Scientist: What is the starting design, and how does it sit? It is a 70-residue minibinder against the sulfurtransferase complex subunit TusD from Buchnera aphidicola.

The target sequence is: MLVYTILVTSSVLESQNSRSAFLFVNSLLHNTSHSIHSIFFYSNGAFNGTTMIKIDEIDLSEKWYKLSKIFSINLYICSTAAQDRGIIPSHIKQCTDLHENIRHGFQLAGLGQLIYAILNTDRFLQF

The starting binder is: MKKYEDGVREEEYKGFLLVAIKEDNRWAQFLVVDENGIVVYNDEPEEEPKPSEYDKYLEKVKKKVDELLQ

Folding the sequences together gives this model.
């Protein structure tokens, strides 16, 4: 049994890489004894954690969320990448004028969490 | 012959890590991963190879690695 850290750096609008990452992760978790510590979404990968993007009625962020619930996986969005892309986090201050666009189940995280995950897992893959 | 005999197989080739993963007892995805962990090539076969067809299909993936080195 090995533990993986996954980094996703592209959106579904940009390339097939985020979809390929989901395919890999989904198959790894369902078809092997291996596990995932965390999945980190950096750069344009941050858009995988937003409610603002659907492609052909496919909501990949919802698929990531459902998978994370089944297997208890941490879904992290880089806070800097989110800020640069206008992604509004949930539950920051119960402000009625702010409309969150981050998918429930995604959390903001810094580079330190990614580094910690890489150092404490057996495999690192960047999509 | 390879690590990770469950539903995932890894093999080194010319400094790259070749990763194949199964779904429904077929090879659903082949990755080429560089020394830094970056997936530089991903192949999702239209007709997924059977478990016994791994070596034959992997030759296609190795060809892609050879192209990346050019």
């Amino acid at each position: 049994m090995l533990v993986y850290t996954i980094l996703v750096t592209s959106s579904v609008l940009e390339s097939q890489n985020s979809r390929s990452a989901f395919l890999f992760v989904n198959s790894l978790l369902h078809n092997t004894s291996h596990s995932i510590h965390s999945i980190f979404f950096y750069s344009n990968g941050a858009f995988n954690g937003t409610t603002m993007i659907k492609i052909d009625e496919i909501d990949l962020s919802e698929k990531w969320y459902k998978l994370s619930k089944i297997f208890s996986i941490n879904l992290y969005i880089c806070s800097t990448a989110a800020q640069d892309r206008g992604i509004i986090p949930s539950h920051i201050k119960q402000c009625t004028d702010l409309h969150e666009n981050i998918r429930h189940g995604f959390q903001l995280a810094g580079l330190g969490q990614l580094i910690y995950a890489i150092l404490n897992t057996d495999r690192f893959l960047q999509f | 012959m390879k690590k990770y005999e469950d539903g995932v197989r890894e093999e080194e080739y010319k400094g790259f890590l070749l990763v194949a993963i199964k779904e429904d007892n077929r090879w659903a995805q082949f990755l080429v991963v560089d020394e830094n962990g970056i997936v530089v090539y991903n192949d999702e076969p239209e007709e997924e190879p059977k478990p016994s067809e791994y070596d034959k299909y992997l030759e296609k993936v190795k060809k892609k690695v050879d192209e990346l080195l050019q």

Colleague: Every structure and effect on binding here is a model's prediction, presumably a reasonable guess but not a measurement. The binder lays its sheet against a target helix, with Val19, Ile21 and Leu31 gathered around target Phe24. Binder Gly37 and Val39 form backbone hydrogen bonds with Gln126 on a target strand, and binder Glu10 makes a salt bridge with target Arg123.

Scientist: What happens with Gln29Met and Ile38Val in the binder?

Colleague: Predicted affinity is lower. Gln29, on binder strand 4, hydrogen-bonds to the backbone of target Ser20 and Phe24. Methionine packs against those residues and target Leu23 but cannot replace the bonds. Loop residue 38 touches target Gln126 either way. The lost bonds are a plausible cause, though this mutant doesn't separate the mutations.

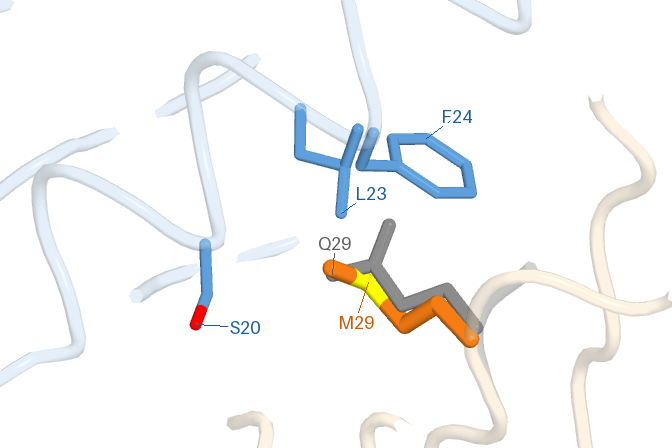
Gln29Met beside target Ser20, Leu23 and Phe24, with the old side chain gray, the new one orange and the target blue. Dashes in these pictures mark polar contacts in a single prediction; the text counts only contacts that most of the models share.

Scientist: And Lys22Pro with Leu31Phe?

Colleague: They are predicted to be severely damaging, and the model cannot place the binder reliably. In the parent, Lys22 on strand 3 makes a backbone hydrogen bond to target Asn31, while Leu31 on strand 4 rests against target Phe24 and Phe127. Proline could distort the strand, and phenylalanine could crowd those rings.

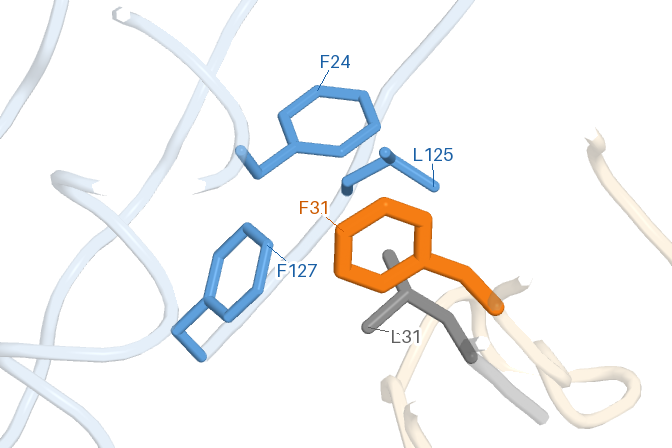
Leu31Phe with target Phe24, Leu125 and Phe127.

Scientist: How about Ile21Asp, Glu23Leu and Leu31Val?

Colleague: Predicted affinity falls sharply, with no trustworthy complex. Ile21, on binder strand 3, normally covers target Phe24, Ser27 and Leu28, whereas Glu23 only grazes the helix. Aspartate would put a charge on a largely oily patch, and valine would shorten the reach of binder position 31. Either could matter.

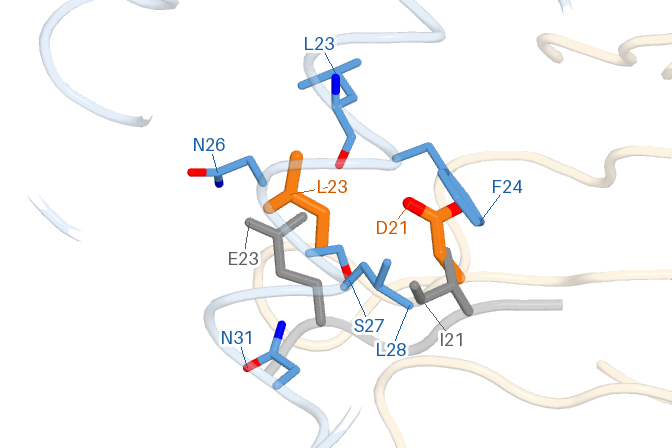
Ile21Asp and Glu23Leu with target Leu23, Phe24, Asn26, Ser27, Leu28 and Asn31.

Scientist: What about Gly7Ala plus Leu31Phe?

Colleague: This mutant is far inferior by the score and has no dependable binding arrangement. Gly7, in a binder loop, hardly reaches target Asn31 and Thr32. Leu31Phe recurs with a different partner, which casts suspicion on the bulky ring without isolating it.

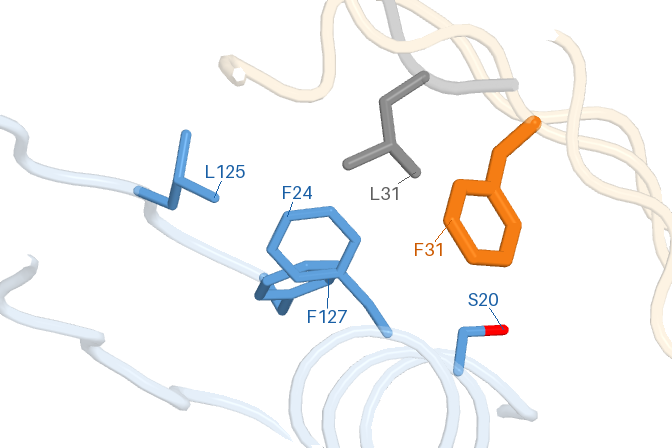
Leu31Phe with target Ser20, Phe24, Leu125 and Phe127.

Scientist: What does Val8Phe do?

Colleague: It is expected to reduce affinity. Val8, on binder strand 2, touches target Thr32. The ring also reaches target Phe24, Leu28 and His34, but binder Ile21 loses its contact with Leu28. The ring may be displacing useful packing in this parent.

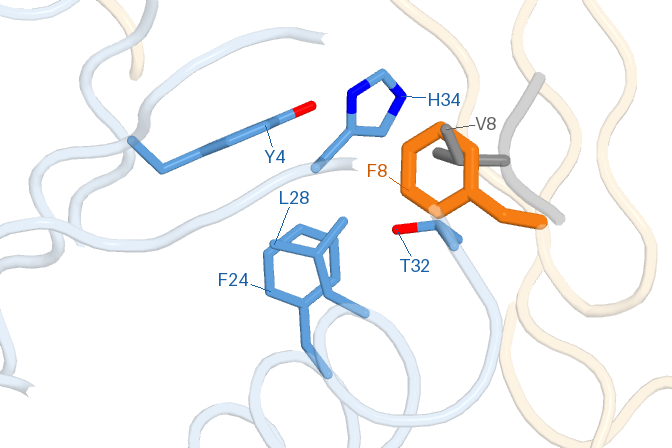
Val8Phe among target Tyr4, Phe24, Leu28, Thr32 and His34.

Scientist: And Ile21Leu?

Colleague: That mutant is inferior by the score. Leucine meets the same target residues, Phe24, Ser27 and Leu28, and binder Val8 even gains contact with target His34. The contacts don't explain the drop.

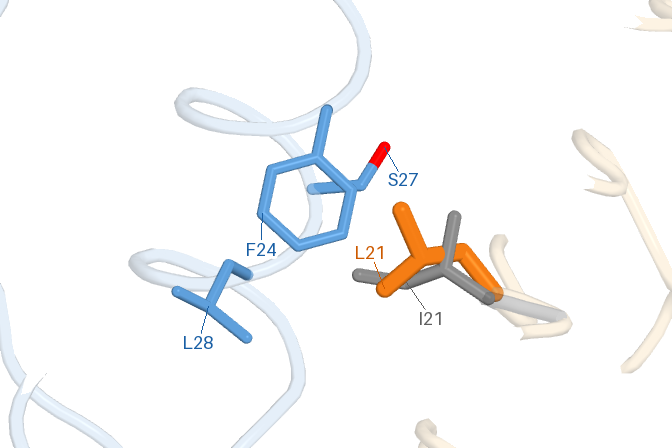
Ile21Leu against target Phe24, Ser27 and Leu28.

Scientist: What about Gln29Met alone?

Colleague: It is predicted to be damaging. Methionine lies against target Ser20 and Leu23, giving up glutamine's backbone hydrogen bonds and its packing on Phe24. Binder Val8 picks up target His34, evidently without making up the loss. This suggests that position 29 benefits from an amide able to bond to the helix backbone.

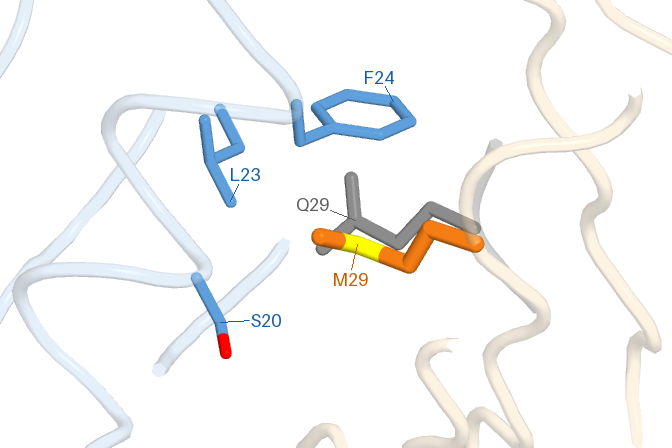
Gln29Met with target Ser20, Leu23 and Phe24.

Scientist: How do Lys22Tyr, Leu31Tyr and Glu44Arg fare?

Colleague: They are expected to reduce affinity greatly, and no convincing complex emerges. The parent's Glu44, in a loop, hydrogen-bonds to target Ser20 and touches Leu23. Arginine reverses that charge, while the tyrosines add bulk near target Asn31 and at the Phe24 and Phe127 patch. The blame can't be assigned.

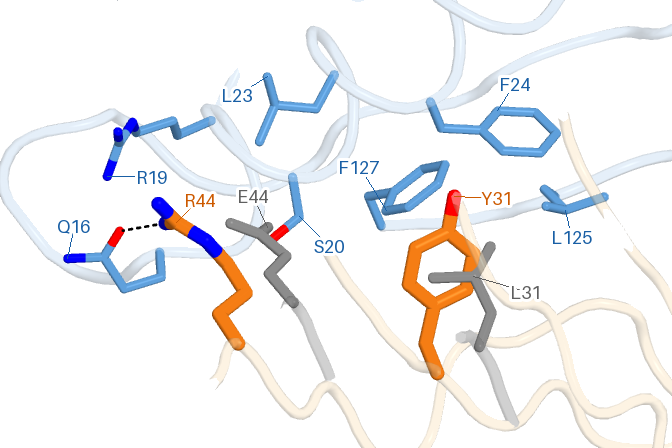
Leu31Tyr and Glu44Arg with target Gln16, Arg19, Ser20, Leu23, Phe24, Leu125 and Phe127.

Scientist: And Glu44Trp?

Colleague: Predicted affinity goes down. Tryptophan spreads over target Arg19, Ser20 and Leu23 but loses the hydrogen bond to Ser20. A polar partner seems to suit this spot better than a broad ring.

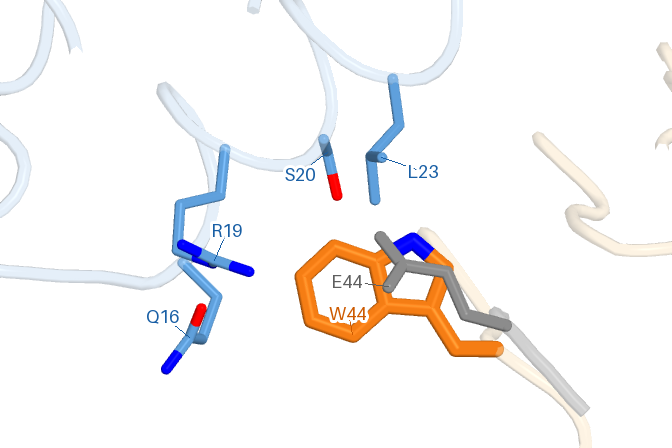
Glu44Trp near target Gln16, Arg19, Ser20 and Leu23.

Scientist: What comes of Val8Thr?

Colleague: It is predicted to be tolerated, with little change. Threonine trades packing on target Thr32 for packing and a hydrogen bond with His34. Binder Glu23 gains a bond to target Ser27, while binder Lys22 loses its bond to Asn31. These exchanges may cancel, and the starting design remains the parent.

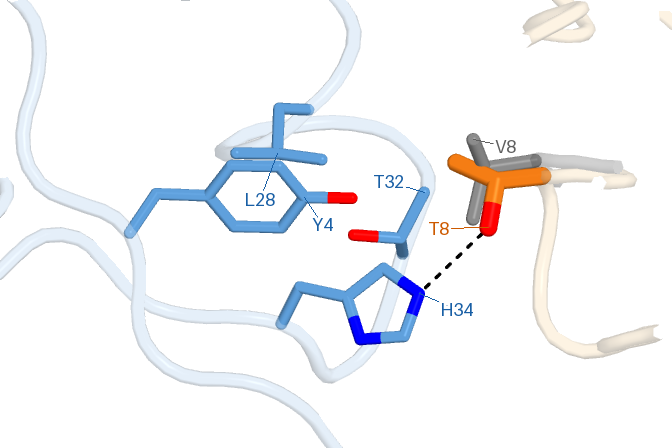
Val8Thr with target Tyr4, Leu28, Thr32 and His34.

Scientist: What about Leu17Arg?

Colleague: It is expected to enhance affinity, so this mutant becomes the parent. Leu17, on binder strand 3, has no consistent target contact. Arginine sits near target Arg123, where like charges would ordinarily repel. Binder Val39 gains packing on target Leu125, which might help, but the contacts offer no clear explanation.

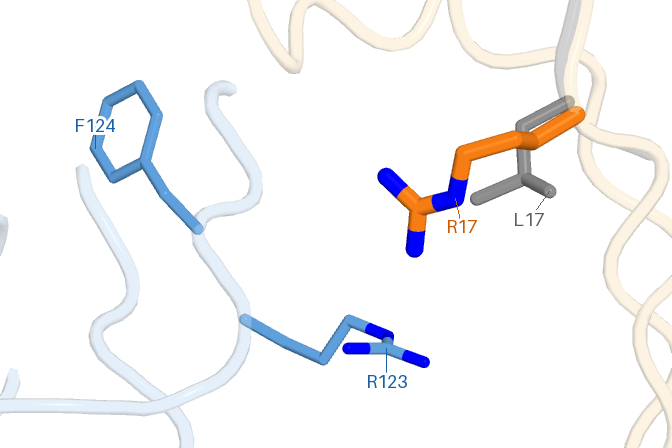
Leu17Arg beside target Arg123 and Phe124.

Scientist: And Lys3Tyr together with Val8Phe?

Colleague: The pair is predicted to be advantageous, and both carry forward. Lys3, on binder strand 1, only brushes target Thr32 and Ser33. Tyrosine hydrogen-bonds to the backbone of target Met1 and packs against Leu2 and His34. Phe8 extends beyond target Thr32 to Leu2, Tyr4, Leu28 and His34, and binder Glu5 gains hydrogen bonds to target Ser33 and His34. Since Val8Phe alone is unfavorable in the starting design, the rings may work together, although Arg17 is now present too.

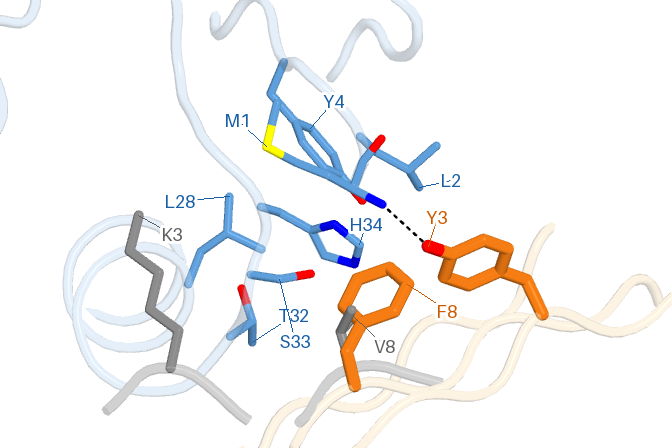
Val8Phe and Lys3Tyr with target Met1, Leu2, Tyr4, Leu28, Thr32, Ser33 and His34.

Scientist: How about Arg17Trp and Val39Tyr?

Colleague: Predicted affinity is much lower, and the binder's placement becomes uncertain. In the parent, Arg17 lies against target Arg123. Val39 packs against target Leu125, Gln126 and Phe127 while bonding to the Gln126 backbone. Large rings might disrupt this close pairing, but either mutation could be responsible.

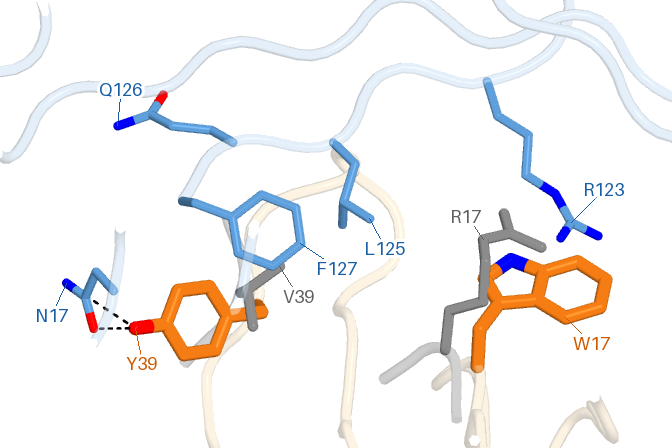
Val39Tyr and Arg17Trp with target Asn17, Arg123, Leu125, Gln126 and Phe127.

Scientist: What happens with Gly7Asn, Ile21Leu and Ile38Val?

Colleague: This mutant is superior by the score and becomes the parent. Unlike glycine, Asn7 packs against target Asn31 and hydrogen-bonds to its backbone. Leu21 keeps target Phe24 but gives up Ser27, Leu28 and Thr32, and Val38 still touches Gln126. Binder Glu23 gains packing and a hydrogen bond with target Ser27, while Lys22 loses its bond to Asn31. The new polar contacts may drive the gain, but no mutation can be credited individually.

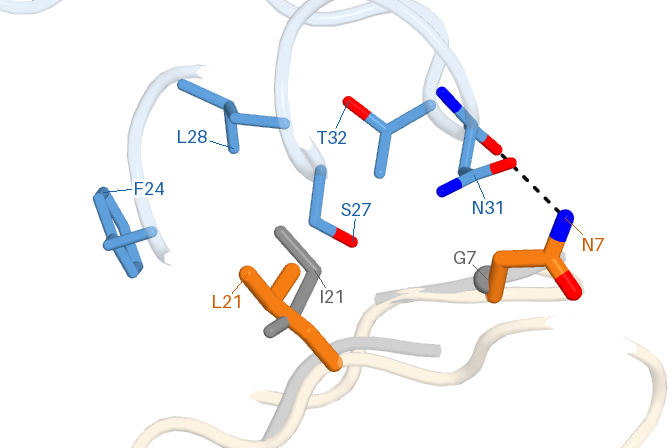
Ile21Leu and Gly7Asn with target Phe24, Ser27, Leu28, Asn31 and Thr32.

Scientist: And Glu10Ile?

Colleague: It is predicted to be highly damaging, leaving no credible complex. Isoleucine cannot form the salt bridge that Glu10, on binder strand 2, makes with target Arg123. That bridge appears important, and the acid may also offset the positive charge of binder Arg17.

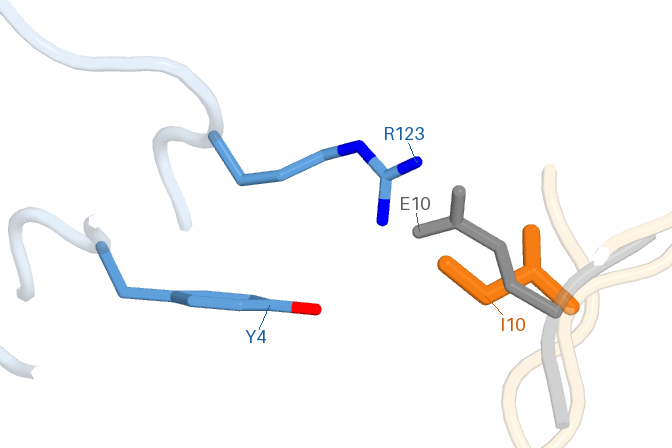
Glu10Ile near target Tyr4 and Arg123.

Scientist: What about Val19Ile, Asn42Glu and Glu48Arg?

Colleague: Predicted affinity is essentially unchanged, so the parent stays. On binder strand 3, Val19 now barely reaches target Phe24, while isoleucine packs against Leu125. On strand 5, Glu42 keeps asparagine's hydrogen bond to target Ser20 and adds packing there. Loop position 48 has no lasting target contact either way.

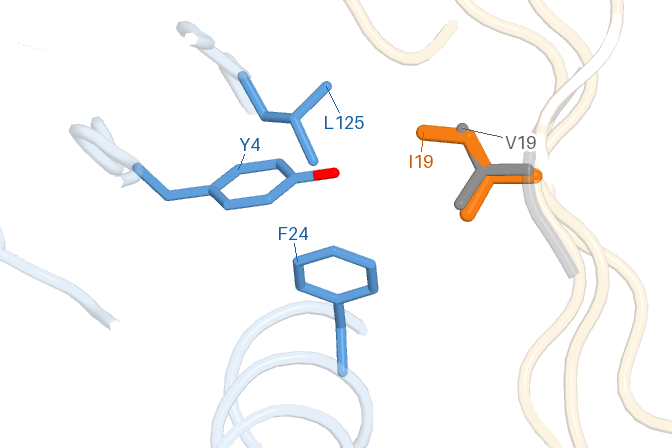
Val19Ile with target Tyr4, Phe24 and Leu125.

Scientist: Which design is best overall?

Colleague: The one carrying Lys3Tyr, Gly7Asn, Val8Phe, Leu17Arg, Ile21Leu and Ile38Val. It is far superior to the start by the score, and its predicted interface is confident.

Its sequence is: MKYYEDNFREEEYKGFRLVALKEDNRWAQFLVVDENGVVVYNDEPEEEPKPSEYDKYLEKVKKKVDELLQ

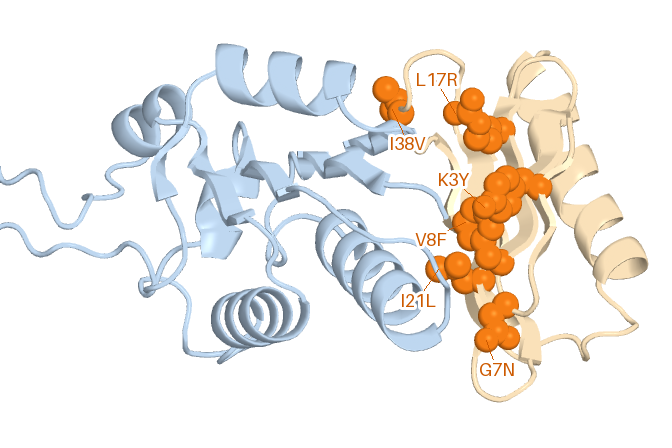
The whole final complex, with the target pale blue, the binder pale orange and side chains that differ from the start as orange spheres.

Scientist: So what does this target want from a binder?

Colleague: The predictions favor a medium-sized aliphatic core, with binder Leu21 and Leu31 on target Phe24, and Val33 and Val39 on Leu125. Binder Gly37 and Val39 keep their backbone pairing with target Gln126. Around that core they favor an acid at binder position 10 for target Arg123, glutamine at 29 for the helix backbone, and polar residues at 42 and 44 near target Ser20. Arginine at 17 is preferred to leucine, for unclear reasons.

Near the target's N-terminus and His34, they favor binder Tyr3 and Phe8 together, supported by hydrogen bonds from Glu5. Binder Asn7 and Glu23 add bonds to target Asn31 and Ser27.

The predictions argue against trading the polar contacts at binder positions 10, 29 or 44 for hydrophobic bulk. Replacing Leu31, putting a charge at 21 or placing a large ring at 39 also looks risky, though that evidence comes only from combined mutations.